Student: The target is a heme-binding protein from Actinomycetes, possibly just one domain of it. Its sequence is: MTALSQALAIVEHVRTSAEESGLRVSCSVVDAQGHEIVTMRMDRATWFTPGIARVKAQTAAALKRDTSALGALREAFPDLLDQVGEQLSFTPTTLSGGVIHASGVAVGVSGAHPDQDVSLAKGAIAHVLDG

The starting binder is a nanobody, numbered straight along its chain: EVQLVESGGGLVQPGGSLRLSCAASGVTSSFNLGGWFRQAPGKGREFVATHLRLGSSGRTNYADSVKGRFTISRDNAGNSVYLQMNSLRAEDTAVYYCLFYSLFPESVEEPHAYWGQGTQVTVSS

How does it sit on the target?

Tutor: The structures and outcomes here are all computed, and no experiment confirms them. The binder's Leu33, Phe37 and Leu99 gather around target Phe77, while its CDR2 loop lies against target Leu80, Gln83 and Val84. CDR3 covers the target's stretch from Ala62 to Arg65, with binder Tyr101 hydrogen-bonding to Arg65 and binder Val108 reaching Ile100 and Ala102. That design is our initial baseline.

Student: What does L99F+L103R do? Both leucines are in CDR3, with Leu99 against target Phe77 and Leu103 against target Leu80.

Tutor: Predicted binding is greatly reduced. The model cannot place this binder reliably, so there are no new contacts to read. Phenylalanine may crowd Phe77, or arginine may bring a charge into a greasy patch, but this design cannot separate the two.

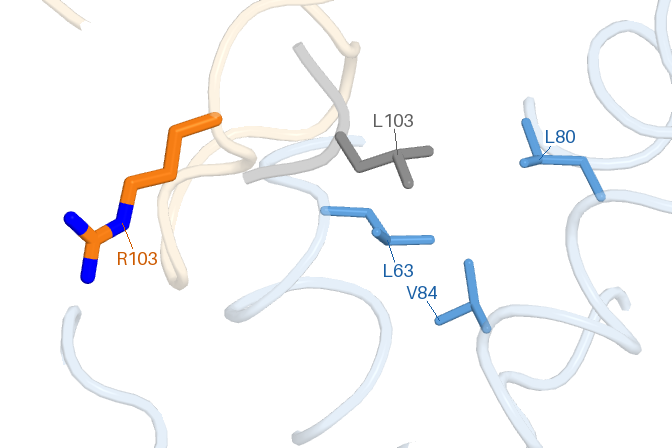
L103R, with the variant overlaid on the earlier design's pose, shows the old side chain in gray, the new one in orange, and target Leu63, Leu80 and Val84 in blue. In every panel, a dashed line is a polar contact in that particular model; the text counts only contacts that most of the models share.

Student: And F104V? The binder's Phe104, in CDR3, rests on target Ala62, Leu63 and Val84.

Tutor: It is predicted to bind worse, and its placement becomes uncertain. Valine is still hydrophobic, but probably too short to span the surface the ring covers.

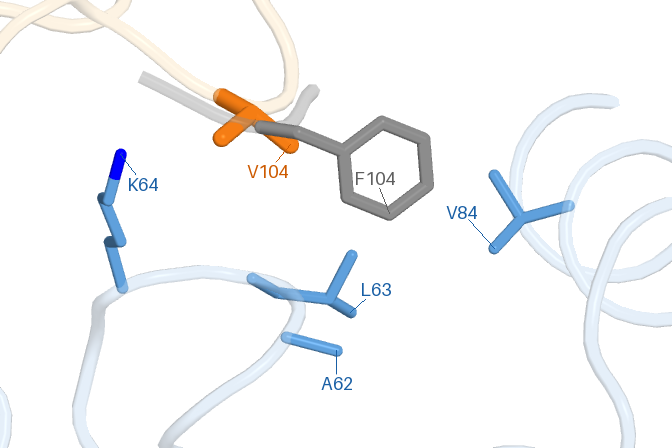
F104V is shown with target Ala62, Leu63, Lys64 and Val84.

Student: Suppose that same ring gives way to something longer, with F104R.

Tutor: That design is inferior by the score, again with no dependable pose. Arginine has reach, but its charged tip is presumably a poor partner for those nonpolar residues.

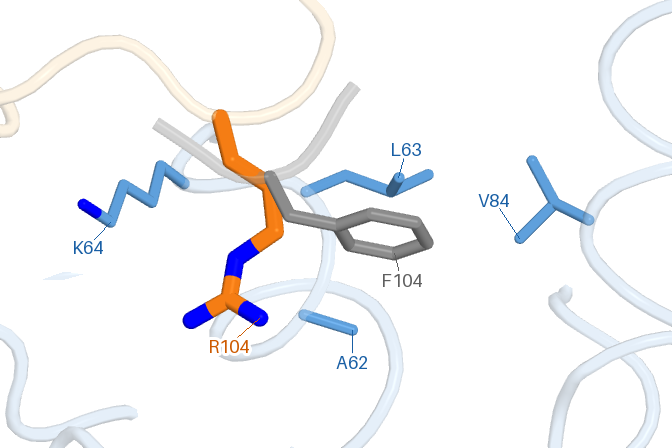
F104R appears beside target Ala62, Leu63, Lys64 and Val84.

Student: What about S57A+F104Y? Ser57 in CDR2 has no lasting contact with the target, and Phe104 again starts on its nonpolar patch.

Tutor: It is less likely to bind, by the model, which settles on no clear arrangement. Tyrosine's hydroxyl might be awkward to bury there, though S57A could also contribute.

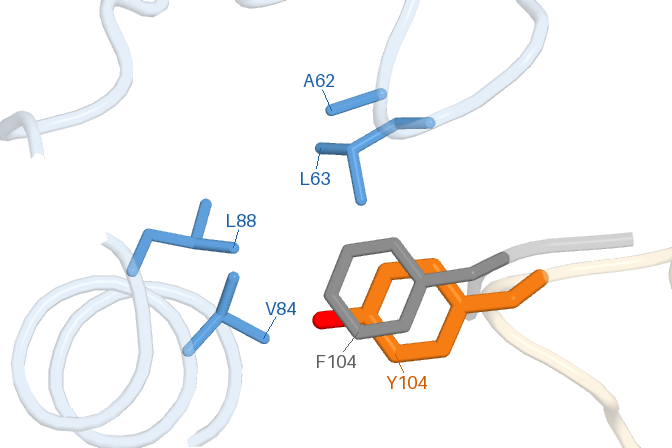
F104Y is drawn with target Ala62, Leu63, Val84 and Leu88.

Student: How does E106D fare? Glu106 in CDR3 only grazes target Lys64.

Tutor: Predicted binding is improved, so this becomes the baseline. Asp106 still just grazes Lys64, but elsewhere the binder's framework engages target Pro78: Phe47 leans on it and Asn61 hydrogen-bonds to its backbone. The shorter side chain may let the binder settle differently, although its own contacts don't explain the gain.

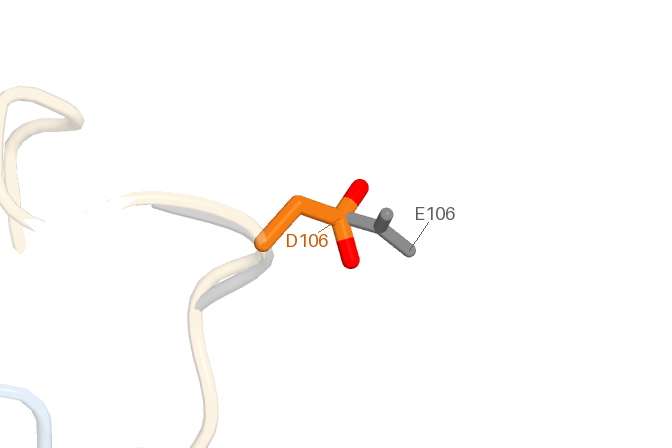
E106D is shown with no target residue near enough to draw.

Student: With Asp106 in place, binder Phe104 touches target Ala62, Leu63 and Leu88. What happens with F104L?

Tutor: It is predicted to bind far worse, and no trustworthy pose emerges. Even a sizeable hydrophobic replacement falls short. Taken together, the variants suggest this spot prefers a flat, wholly nonpolar ring.

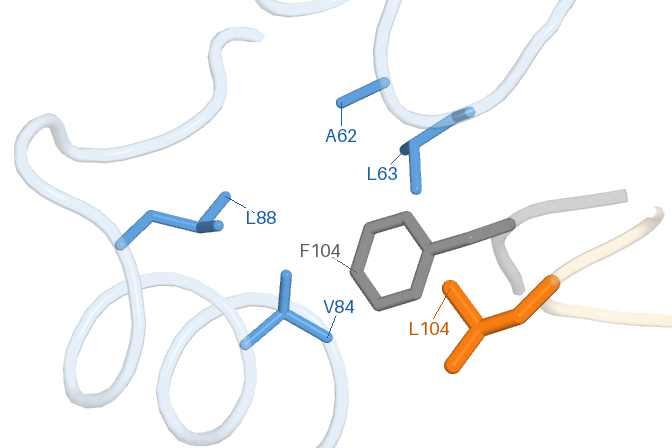
F104L is seen with target Ala62, Leu63, Val84 and Leu88.

Student: What about T50W? Thr50 in CDR2 sits against target Phe77.

Tutor: That design is far superior by the score and takes over as the baseline. Trp50 keeps the Phe77 contact, extends to target Leu80 and Gln83, and hydrogen-bonds to the backbone of Pro78. Binder Arg59 also gains a hydrogen bond to Gln83. The broad indole probably fills space that threonine leaves open, while its ring NH offers a donor for a backbone carbonyl.

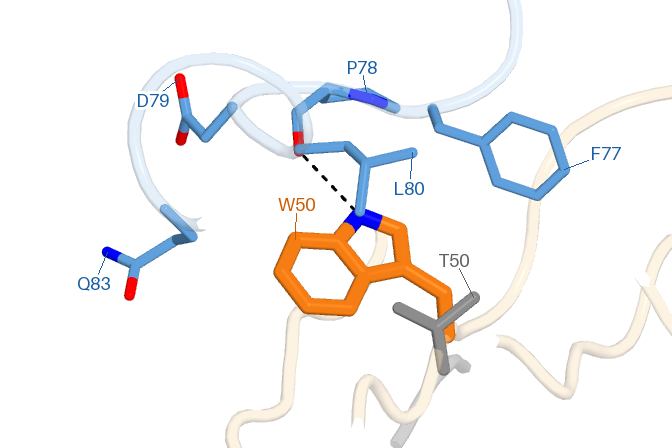
T50W is shown among target Phe77, Pro78, Asp79, Leu80 and Gln83.

Student: Arg59 in CDR2 now has that bond to Gln83 and a salt bridge with target Glu86, while Pro105 in CDR3 lies against target Lys64. What does R59N+P105G do?

Tutor: Predicted binding is sharply reduced. Asn59 keeps the hydrogen bond but not the salt bridge, and Gly105 hardly reaches Lys64, although binder His112 picks up a hydrogen bond to that lysine's backbone. Swapping rigid proline for flexible glycine could loosen the loop next to Phe104, but either mutation might be responsible.

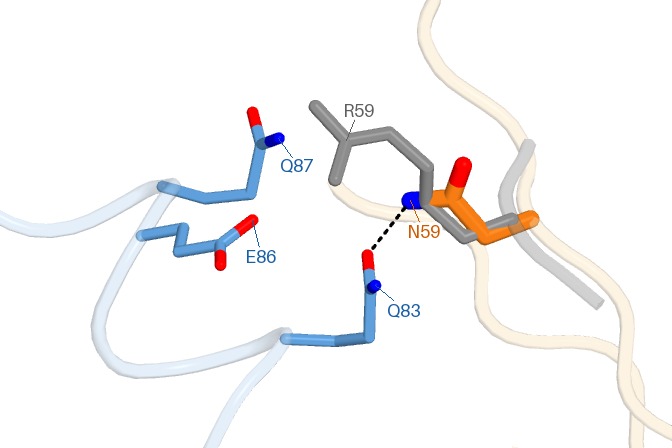
R59N is drawn with target Gln83, Glu86 and Gln87.

Student: And G55N? Gly55 in CDR2 just brushes target Gln87.

Tutor: Predicted binding is essentially unchanged, and the baseline keeps its glycine. Asn55 also only brushes Gln87, so the added amide seems to find no useful partner.

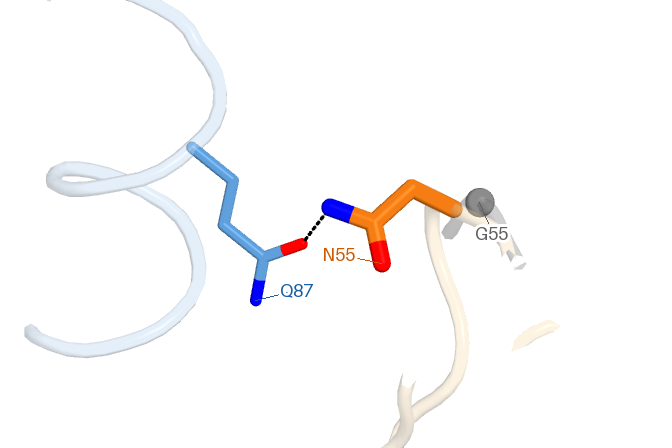
G55N is shown near target Gln87.

Student: Consider R59Y+P105Y, again replacing the arginine that holds target Gln83 and Glu86 and the proline that meets Lys64.

Tutor: It is much less likely to bind, by the model. Tyr59 lies against Gln83 and Gln87 and hydrogen-bonds to the latter, but the salt bridge is gone and Tyr105 only skims Lys64. The pose shifts, and binder Phe104 loses target Leu88. The new contacts apparently cannot offset that disturbance, whichever tyrosine causes it.

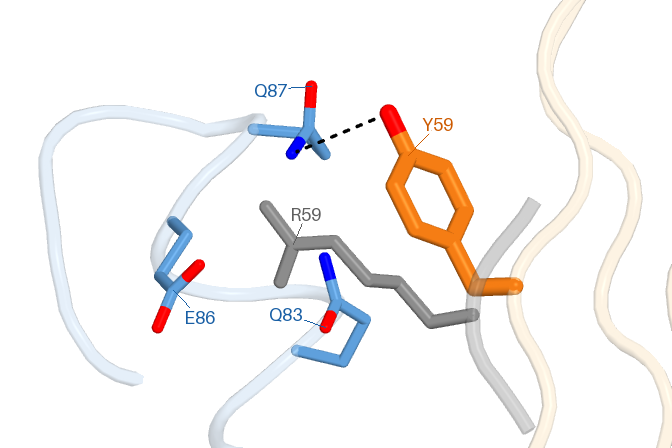
R59Y appears with target Gln83, Glu86 and Gln87.

Student: What does L103R do by itself? In this baseline, binder Leu103 makes only light contact with target Ala62, Leu63, Leu73, Leu80 and Val84.

Tutor: It is far inferior by the score, and the model finds no reliable placement. Those neighbors are all nonpolar, so a charge probably has nothing there to compensate for shedding its water. Even a lightly touching residue can face a restrictive environment.

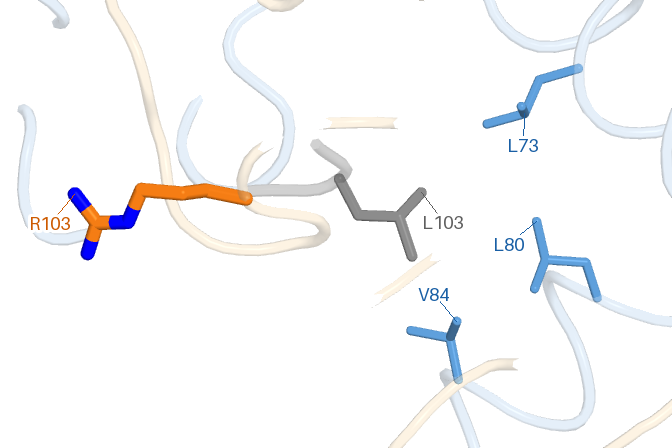
L103R, with the variant overlaid on the earlier design's pose, is shown with target Leu73, Leu80 and Val84.

Student: And R59S alone, changing the binder's partner for Gln83 and Glu86?

Tutor: Predicted binding is about the same, so Arg59 stays. Ser59 touches Gln83 and hydrogen-bonds to it, with no salt bridge to Glu86. That bridge therefore looks dispensable. This casts suspicion on the loss of Pro105 in the earlier pairs, though no design changes the proline alone.

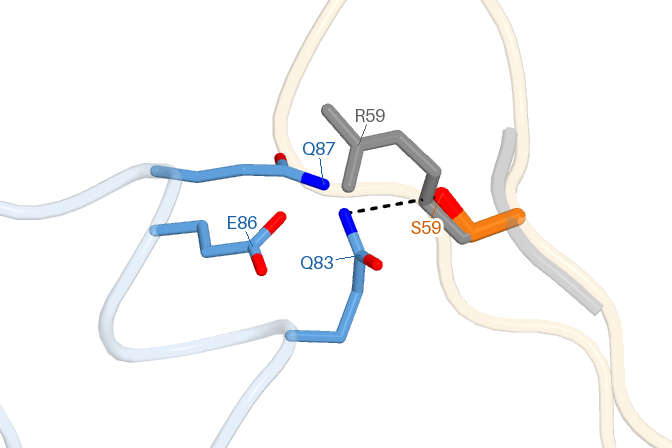
R59S is shown beside target Gln83, Glu86 and Gln87.

Student: What about L54I+S102Q? Leu54 in CDR2 rests on target Val84 and Gln87, while Ser102 in CDR3 has no consistent target contact.

Tutor: It is predicted to bind better, and both mutations enter the baseline. Ile54 meets the same residues, and Gln102 still makes no steady contact. A subtler fit or a change in loop shape is possible, but the contacts don't account for the gain, and neither mutation can be credited alone.

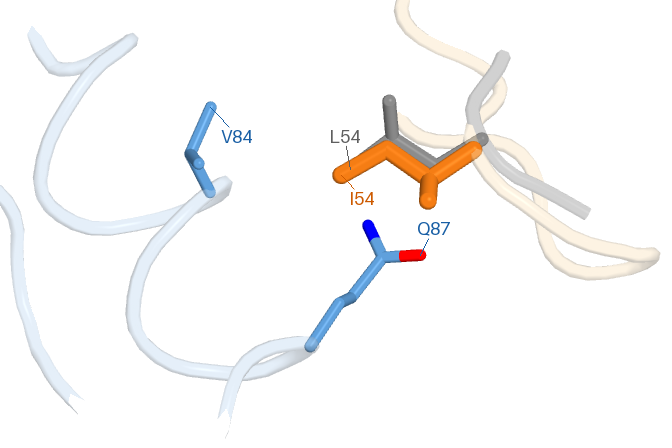
L54I is drawn with target Val84 and Gln87.

Student: How does G34M fare? Gly34 in CDR1 makes no regular contact with the target.

Tutor: Predicted binding is greatly reduced. Met34 doesn't engage the target either, yet binder Leu52 and Ile54 both lose target Val84, while binder Phe31 gains Gln87 and Arg59 settles against Gln83. The added bulk likely pushes the binder's own loops around, trading hydrophobic contacts for less useful ones.

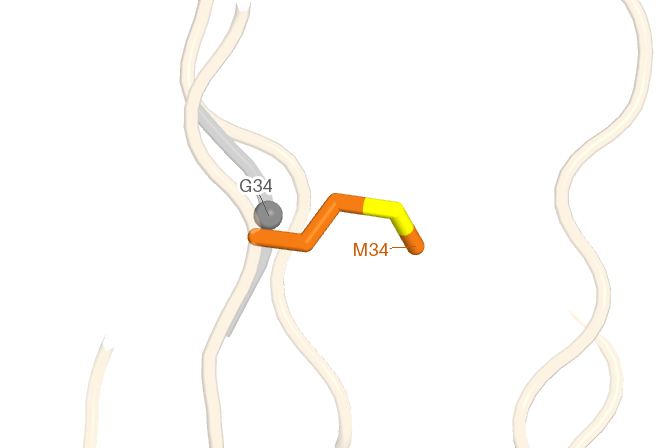
G34M is shown with no target residue within drawing range.

Student: And G34M+E109S? Like Gly34, Glu109 in CDR3 has no steady partner on the target.

Tutor: It is inferior to the baseline by the score. Neither new residue holds the target, and the contacts rearrange as with G34M alone, including the losses at Val84. The drop is smaller, so E109S may soften it, but the contacts don't show how.

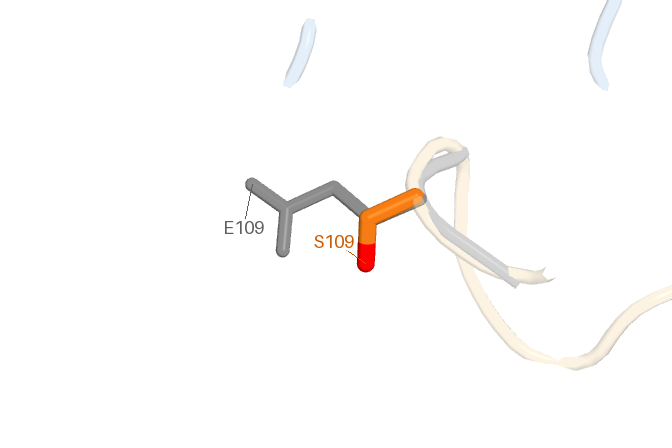
E109S is shown with no target residue close enough to include.

Student: Which design comes out best overall?

Tutor: The one carrying T50W+L54I+S102Q+E106D. It is predicted to bind far better than the start, with a confidently modelled interface. Its sequence is: EVQLVESGGGLVQPGGSLRLSCAASGVTSSFNLGGWFRQAPGKGREFVAWHLRIGSSGRTNYADSVKGRFTISRDNAGNSVYLQMNSLRAEDTAVYYCLFYQLFPDSVEEPHAYWGQGTQVTVSS

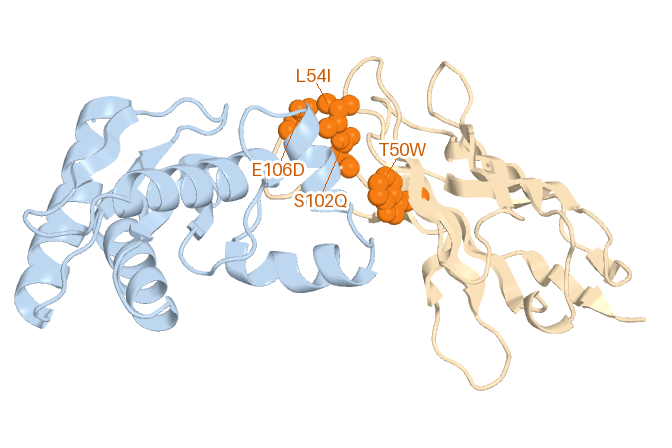
The whole final complex has the target in pale blue, the binder in pale orange, and side chains that differ from the start as orange spheres.

Student: So what does this target want from a binder?

Tutor: The predictions favor broad hydrophobic coverage of target Phe77 and Leu80, with a tryptophan at binder position 50 that also bonds to the Pro78 backbone. Binder Leu33, Phe37, Leu99 and Tyr101 complete the surround of Phe77, and Leu52 and Ile54 supply aliphatic contact with target Val84. At binder position 104 they favor phenylalanine against target Ala62, Leu63 and Leu88, with a nonpolar leucine at 103 and, less certainly, proline at 105.

Position 59 accepts arginine or serine, each hydrogen-bonding to target Gln83. Away from the main contacts, the model prefers aspartate to glutamate at 106, and Gln102 comes paired with Ile54. The things to avoid are arginine at 103, smaller or more polar replacements for Phe104, and bulk at Gly34, which appears to pull CDR2 away from Val84.